# Fitting a minibinder to an archaeal cyclophilin-like protein

An arginine projects from a helix on the target, offering a binder both a positively charged tip and a long carbon stem to rest against. It belongs to a cyclophilin TM1367-like domain-containing protein from Archaea, and the binder is a helical miniprotein of 68 residues. All structures and binding outcomes here are computed rather than measured.

Target sequence: MSVSRIRLTLELKGKGRCECEFARHLAPLTVGSILRALPIEGRAHRYDGLFIYMETGLAVGREKQRDEFKRGDIGFMVANGAVCIFLKDIKGMMFNPLGRVVSNMDVLESTSAGDVLLLASA

Starting binder sequence: PTIAEVIIEYYFSGKEKDKEKAFDLMDEMEEQGKYEELKEILEVMIEISKEVMPAYLSILNEFLSAVQ

Predicted structure:
């Protein structure tokens, strides 16, 4: 049980769940806003083979953005207010860093448009 | 050096990896129930951070809340 590093579950309803670790120091205001809004449920969207995302309804701005992420990293897309999970390494797109998937990442490969994602406390 | 001195040095070093180390040590103190020592450290960190590192105040306030 940690103040700065928070374990969450990300469930792909009907298909499985994975565990994530969010870290407040990566983007303190963005991570804090997400944690206060849990549980967050949303329709899954797929950006080609690069990442999946769900819109959160949160209006947060750019915060400590990075343009390089690895498969399994989690970022926040400011334009859509969306939590993004990277399926492949990516460069050149700006996201607020949030954390990473820590187990069962392969479940997310089966994500189809319209699937439901649920982000919740572990 | 005391754990308090180590944490403060990491937190104010200017390096992102050192801040991560500072927060990990503070998590350890909270988990160990060292609330009074952590509160003293937090009071110093919050006061200085207001001027020099305001982006991290939210994390410090979360720690403060956890030990009160």
């Amino acid at each position: 049980m940690s103040v700065s590093r928070i374990r969450l579950t990300l469930e792909l309803k009907g298909k499985g769940r994975c565990e994530c670790e969010f870290a407040r120091h990566l983007a303190p205001l963005t991570v804090g806003s997400i944690l206060r809004a849990l549980p967050i449920e949303g329709r899954a969207h797929r950006y080609d083979g690069l990442f999946i995302y769900m819109e959160t309804g949160l209006a947060v701005g750019r915060e400590k953005q990075r343009d390089e992420f690895k498969r399994g990293d989690i970022g926040f897309m400011v334009a859509n207010g969306a939590v993004c999970i990277f399926l492949k390494d990516i460069k050149g797109m700006m996201f607020n860093p949030l954390g990473r998937v820590v187990s069962n990442m392969d479940v997310l490969e089966s994500t189809s448009a319209g699937d439901v994602l649920l982000l919740a406390s572990a | 050096p005391t754990i308090a001195e180590v944490i403060i040095e990491y937190y104010f070093s200017g390096k992102e990896k050192d801040k991560e180390k500072a927060f990990d040590l503070m998590d350890e103190m909270e988990e160990q129930g060292k609330y009074e020592e952590l509160k003293e450290i937090l009071e110093v960190m919050i006061e200085i951070s207001k001027e020099v590192m305001p982006a991290y105040l939210s994390i410090l306030n979360e720690f403060l809340s956890a030990v009160q």

Every substitution is in the binder. Each variant is compared with the parent sequence, meaning the best design up to that point.

## 1. K19M and F63Y

Binder K19, in helix 2, has no steady target contact, while F63, in helix 4, rests against target V3 and S4. How should the K19M/F63Y variant rank against the starting sequence?

Result: Far above it in predicted binding. Both substitutions are carried forward.

M19 only grazes target K64, and Y63 keeps the contact with V3. Elsewhere, the backbone of binder G14 gains a hydrogen bond to target K64, and binder E16 trades its K64 salt bridge for packing against L26 and R66. Binder E20 loses its packing against target R5 and H25. Removing a positive charge near K64 may help this edge settle, but neither substitution can take the credit alone.

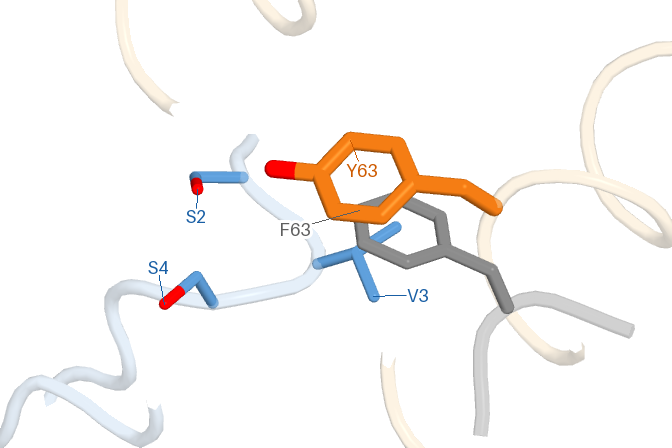
F63Y beside target S2, V3 and S4, with the old side chain gray, the new one orange and target residues blue. Each close-up shows one of several predicted models, with close polar atoms joined by dashes; the text counts only contacts that most of the models share.

## 2. G14Y and E20Y

Binder G14, in a loop, hydrogen-bonds through its backbone to target K64, and E20, in helix 2, forms a salt bridge with target R5. Do G14Y and E20Y sacrifice binding strength?

Result: Yes, predicted strength falls sharply. The parent sequence stays.

The variant has no reliable modelled position on the target. Tyrosine cannot replace the charge of E20, and it may also strain a loop that suits glycine.

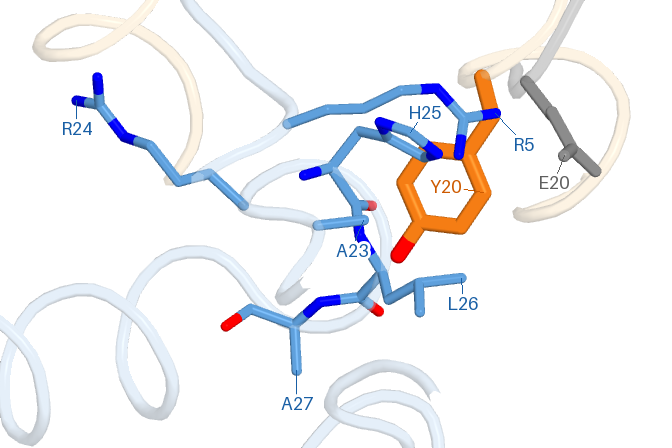
E20Y, overlaid on the parent's pose, with target R5, A23, R24, H25, L26 and A27.

## 3. E16D and E62R

Binder E16, in helix 2, lies against target L26 and R66 and pairs with the charge of R66. E62, in helix 4, forms a salt bridge with target R24. How do E16D and E62R affect the favorability of binding?

Result: Computed favorability goes far down, and neither is kept.

D16 forms salt bridges with target K64 and R66 but loses L26. R62 touches target V3 and R24, bringing like charges together. Repulsion from R24 is a plausible cause, though the shorter side chain at 16 may contribute.

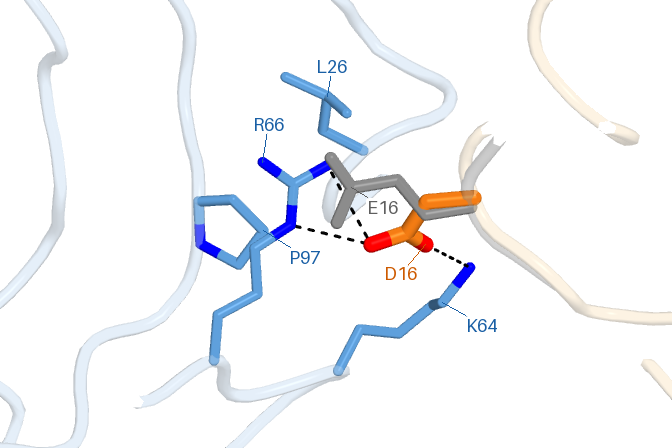
E16D with target L26, K64, R66 and P97.

## 4. I59D

Binder I59, in helix 4, leans against target R24. Where should I59D rank relative to the parent sequence?

Result: Far below it in predicted binding, so I59 stays.

No dependable bound arrangement emerges. An acid near arginine sounds attractive, but this position probably needs nonpolar packing, and partly burying a charge is costly.

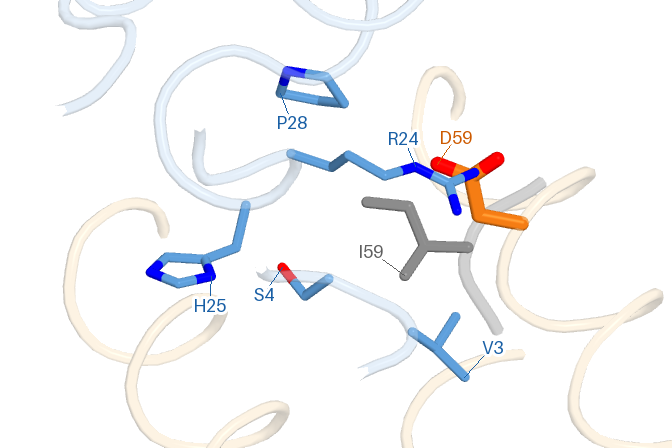
I59D, overlaid on the parent's pose, with target V3, S4, R24, H25 and P28.

## 5. L25I

Binder L25 sits in helix 2 without a lasting target contact. Does L25I cost binding strength?

Result: Yes, the predicted loss is large. Leucine is retained.

The binder's placement becomes uncertain, which the interface contacts do not explain. Isoleucine branches closer to the backbone and might disturb the binder's own packing.

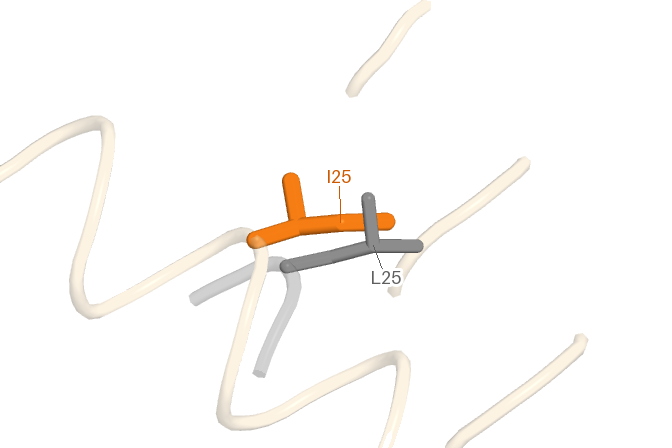
L25I, with no target residue near enough to be drawn.

## 6. F12Y and Y63F

Binder F12, in helix 1, has no consistent target partner, while Y63 rests on target V3. What do F12Y and Y63F do to the favorability of binding?

Result: It goes down in the prediction, and the parent sequence stands.

Y12 still lacks a partner, and F63 still meets target V3, so the contacts offer no explanation. A preference for tyrosine at 63 would fit variant 1 too, but neither comparison isolates it.

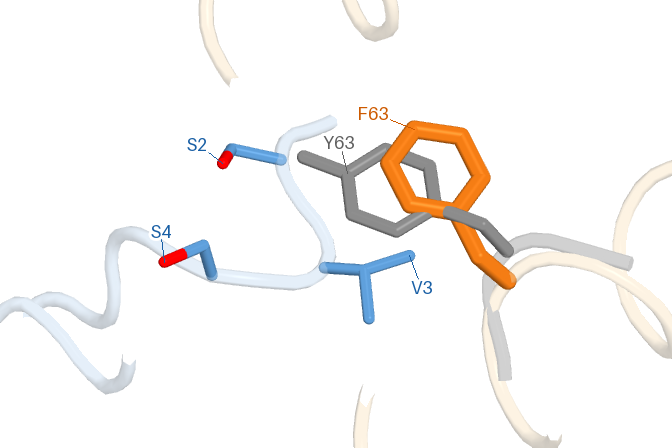
Y63F with target S2, V3 and S4.

## 7. E62A and Y63T

Binder E62 pairs with target R24, and its neighbor Y63 touches target V3. How should the E62A/Y63T variant rank?

Result: Far below the parent sequence in modelled binding. Both are set aside.

The complex cannot be modelled with confidence. Removing a charge and an aromatic ring together probably leaves this part of helix 4 with little grip.

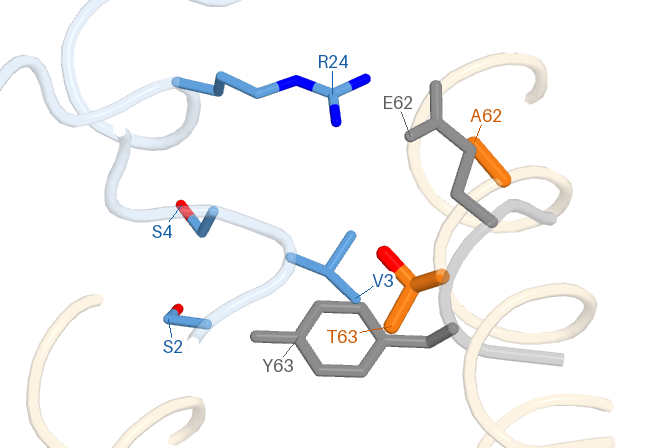
Y63T and E62A, overlaid on the parent's pose, with target S2, V3, S4 and R24.

## 8. S58E and E62D

In binder helix 4, S58 just brushes target R24, while E62 forms a salt bridge with it. Do S58E and E62D sacrifice binding strength?

Result: No, predicted strength improves. Both join the parent sequence.

E58 forms a new salt bridge with target R36, and the shorter D62 keeps the one with R24. The added charge pair is the likeliest benefit, although the substitutions are not tested separately.

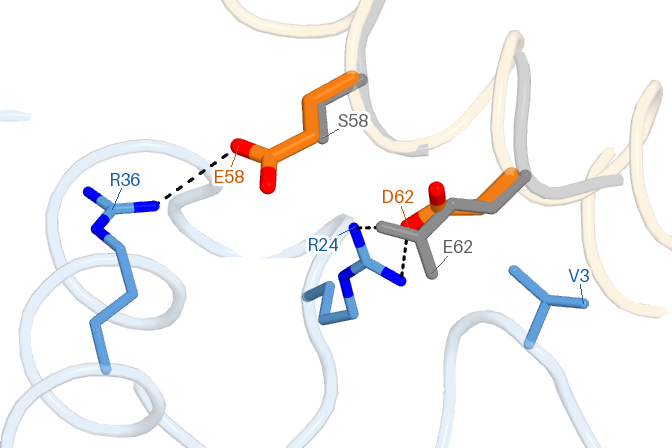
E62D and S58E with target V3, R24 and R36.

## 9. I59Q

Binder I59 still sits against target R24. How does I59Q affect the thermodynamic favorability of binding?

Result: Computed favorability drops steeply, and isoleucine stays.

The modelled placement is unreliable. Since neutral glutamine fares poorly as aspartate does, charge alone cannot account for both losses. The shared problem is probably a polar group replacing a hydrophobic one.

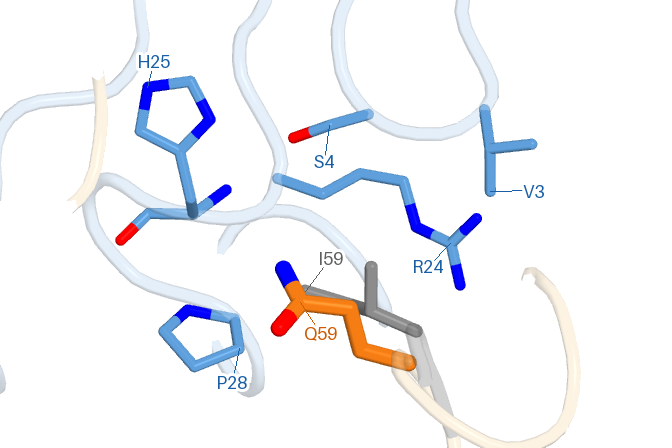
I59Q, overlaid on the parent's pose, with target V3, S4, R24, H25 and P28.

## 10. E30D and A55F

Binder E30, in helix 2, skims target M1 and V3, and A55, in helix 4, nestles against target L29. Where should the E30D/A55F variant rank?

Result: Far below the parent sequence in predicted binding. Neither is carried forward.

D30 has no steady contact, while F55 still meets target L29. Binder M19 and F23 gain packing against target H25 and S4, respectively, so new contacts need not mean a better design. The bulky ring at 55 may shift the binder, though D30 could also weaken its helix.

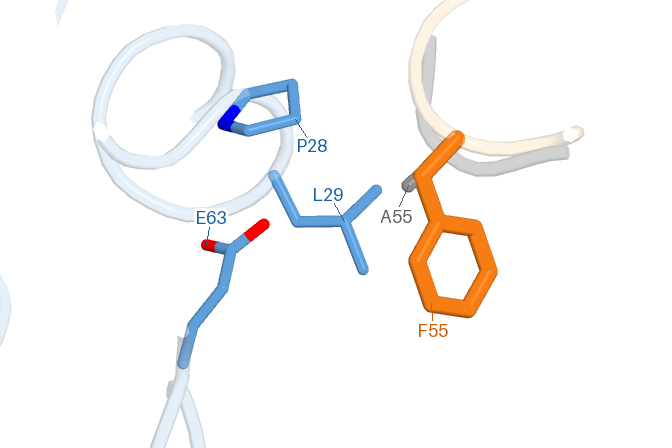
A55F with target P28, L29 and E63.

## 11. E16V and F23H

In binder helix 2, E16 touches target L26 and pairs with R66, while F23 lies against target H25. Do E16V and F23H give up binding strength?

Result: Yes, a great deal is predicted to be lost. The parent sequence is unchanged.

V16 scarcely reaches target L26 and cannot form a salt bridge. H23 meets target S4 and H25, and binder M19 also gains contact with H25. Binder E20 exchanges its salt bridge with target R5 for a backbone hydrogen bond. Lost charge pairing probably hurts, as may the more polar ring at 23.

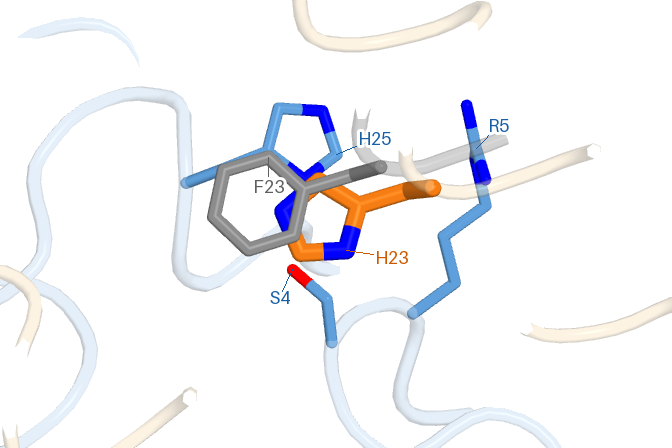
F23H with target S4, R5 and H25.

## 12. D62Y

Binder D62 holds a salt bridge with target R24. How does D62Y change the favorability of binding?

Result: Predicted favorability goes down sharply, so D62 remains.

Y62 lies against target R24, but the salt bridge is gone. With nothing else substituted, this suggests that packing cannot stand in for a negative charge here.

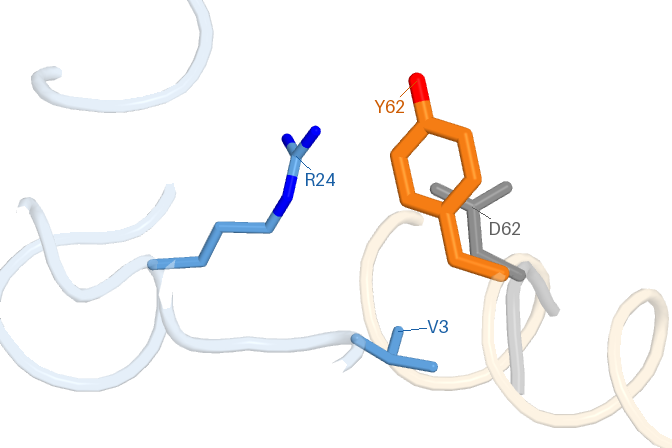
D62Y with target V3 and R24.

## 13. E20K and D62S

Binder E20 and D62 pair with target R5 and R24, respectively. How should the E20K/D62S variant rank against the parent sequence?

Result: Far below it in computed binding. Both acids stay.

No trustworthy binding geometry is found. Lysine probably repels target R5 while serine gives up the charge pair with R24, loosening both interface helices at once.

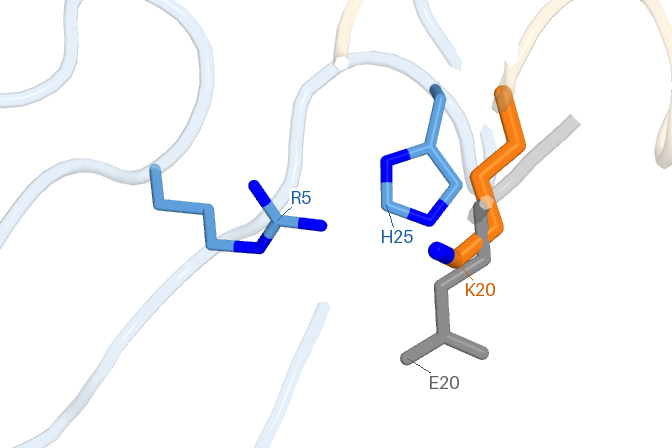
E20K with target R5 and H25.

## 14. E16R and I59E

Binder E16 contacts target L26 and pairs with R66, and binder I59 rests on target R24. Do E16R and I59E sacrifice binding strength?

Result: Yes, the expected loss is large, and both are dropped.

The prediction cannot place the binder reliably. R16 would bring a positive charge toward target R66, and E59 is another polar replacement for isoleucine. Either could be responsible.

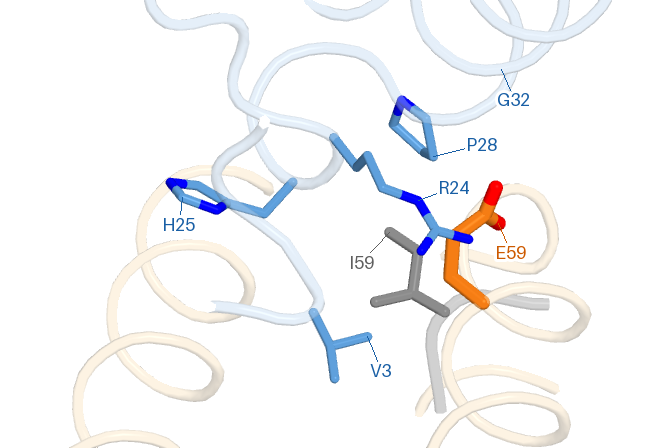
I59E, overlaid on the parent's pose, with target V3, R24, H25, P28 and G32.

## 15. F23T and A55F

Binder F23 packs against target H25, and binder A55 against target L29. How do F23T and A55F affect the favorability of binding?

Result: Modelled favorability falls a long way. The parent sequence is kept.

The bound arrangement is too uncertain to read contacts from. Threonine removes the ring beside target H25, and phenylalanine may crowd L29. This fits variants 10 and 11, though neither position is changed alone.

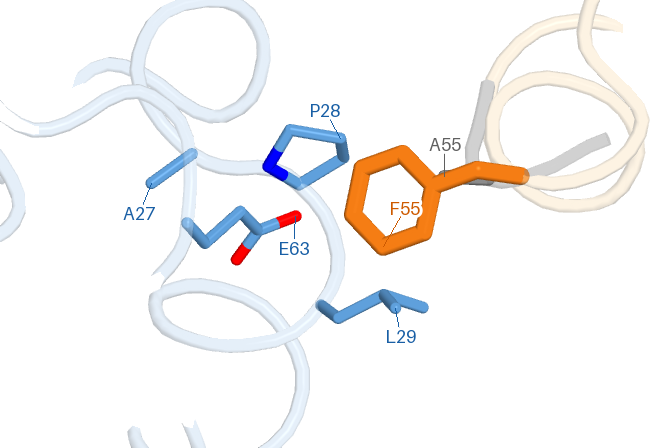
A55F, overlaid on the parent's pose, with target A27, P28, L29 and E63.

## 16. E30L

Binder E30 makes only glancing contact with target M1 and V3. Where should E30L rank relative to the parent sequence?

Result: Above it in predicted binding. E30L is carried forward.

L30 itself only brushes target V3, but binder D27 and E31 gain hydrogen bonds to the backbones of target V3 and M1, respectively. Leucine favors helices and suits nonpolar neighbors, so it may help the target's N-terminal segment settle along helix 2.

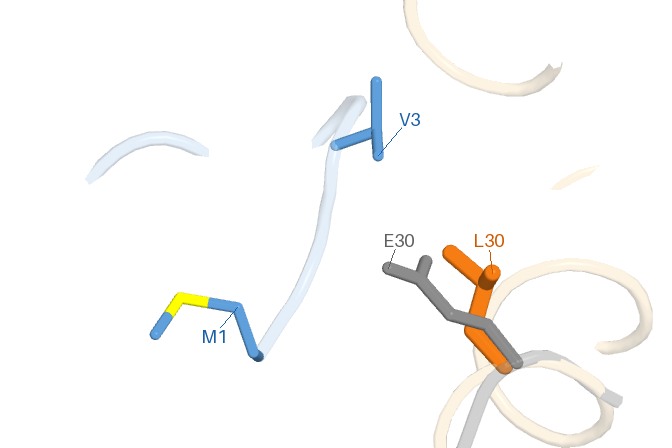
E30L with target M1 and V3.

## 17. Y56I

Binder Y56, in helix 4, lies against target H25 and P28 and hydrogen-bonds to the H25 backbone. Does Y56I cost binding strength?

Result: Yes, predicted strength is greatly reduced. Tyrosine stays.

I56 keeps only the contact with target P28, which binder I59 now touches too, and binder G14 loses its hydrogen bond to target K64. Tyrosine's long ring and hydroxyl probably provide a hold that isoleucine cannot match.

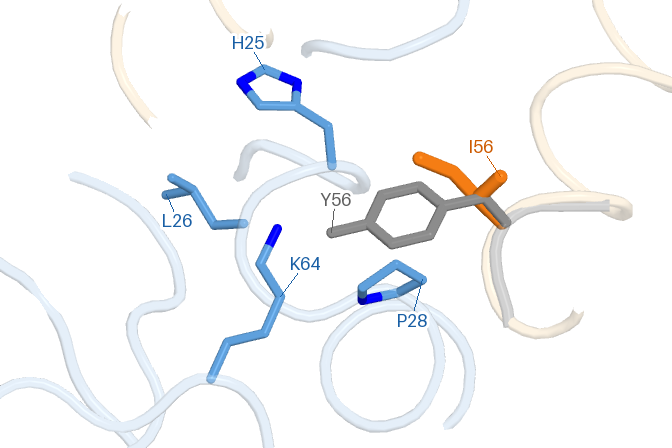
Y56I with target H25, L26, P28 and K64.

## What this target wants from a binder

The best design is variant 16, which carries K19M, E30L, S58E, E62D and F63Y. Its predicted binding is far better than that of the start, and its interface is modelled with confidence.

Final binder sequence: PTIAEVIIEYYFSGKEKDMEKAFDLMDEMLEQGKYEELKEILEVMIEISKEVMPAYLEILNDYLSAVQ

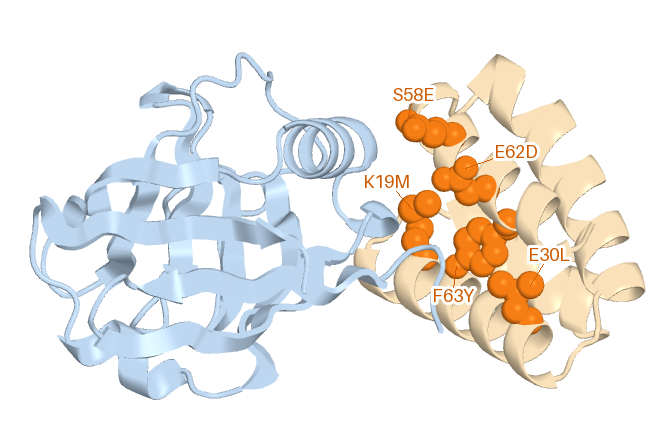
The whole final complex, with the target pale blue, the binder pale orange and side chains that differ from the start as orange spheres.

The predictions favor acidic side chains facing the target's arginines: binder E16 with R66, E20 and D24 with R5, E58 with R36, and D62 with R24. The evidence is most direct at position 62.

Between these charges, they favor well-fitted packing, most clearly hydrophobic I59 against target R24 and Y56 against target H25 and P28. Paired substitutions also point, less firmly, to phenylalanine at binder position 23, a small residue at 55 and tyrosine at 63. At the edges, leucine is preferred at 30, and binder G14, D27 and E31 supply hydrogen bonds.

The predictions argue against positive charges opposite the arginines, removing the acid at 62, and polar side chains at 59. They also call for care away from the interface, where even a substitution as conservative as L25I carries a large computed cost.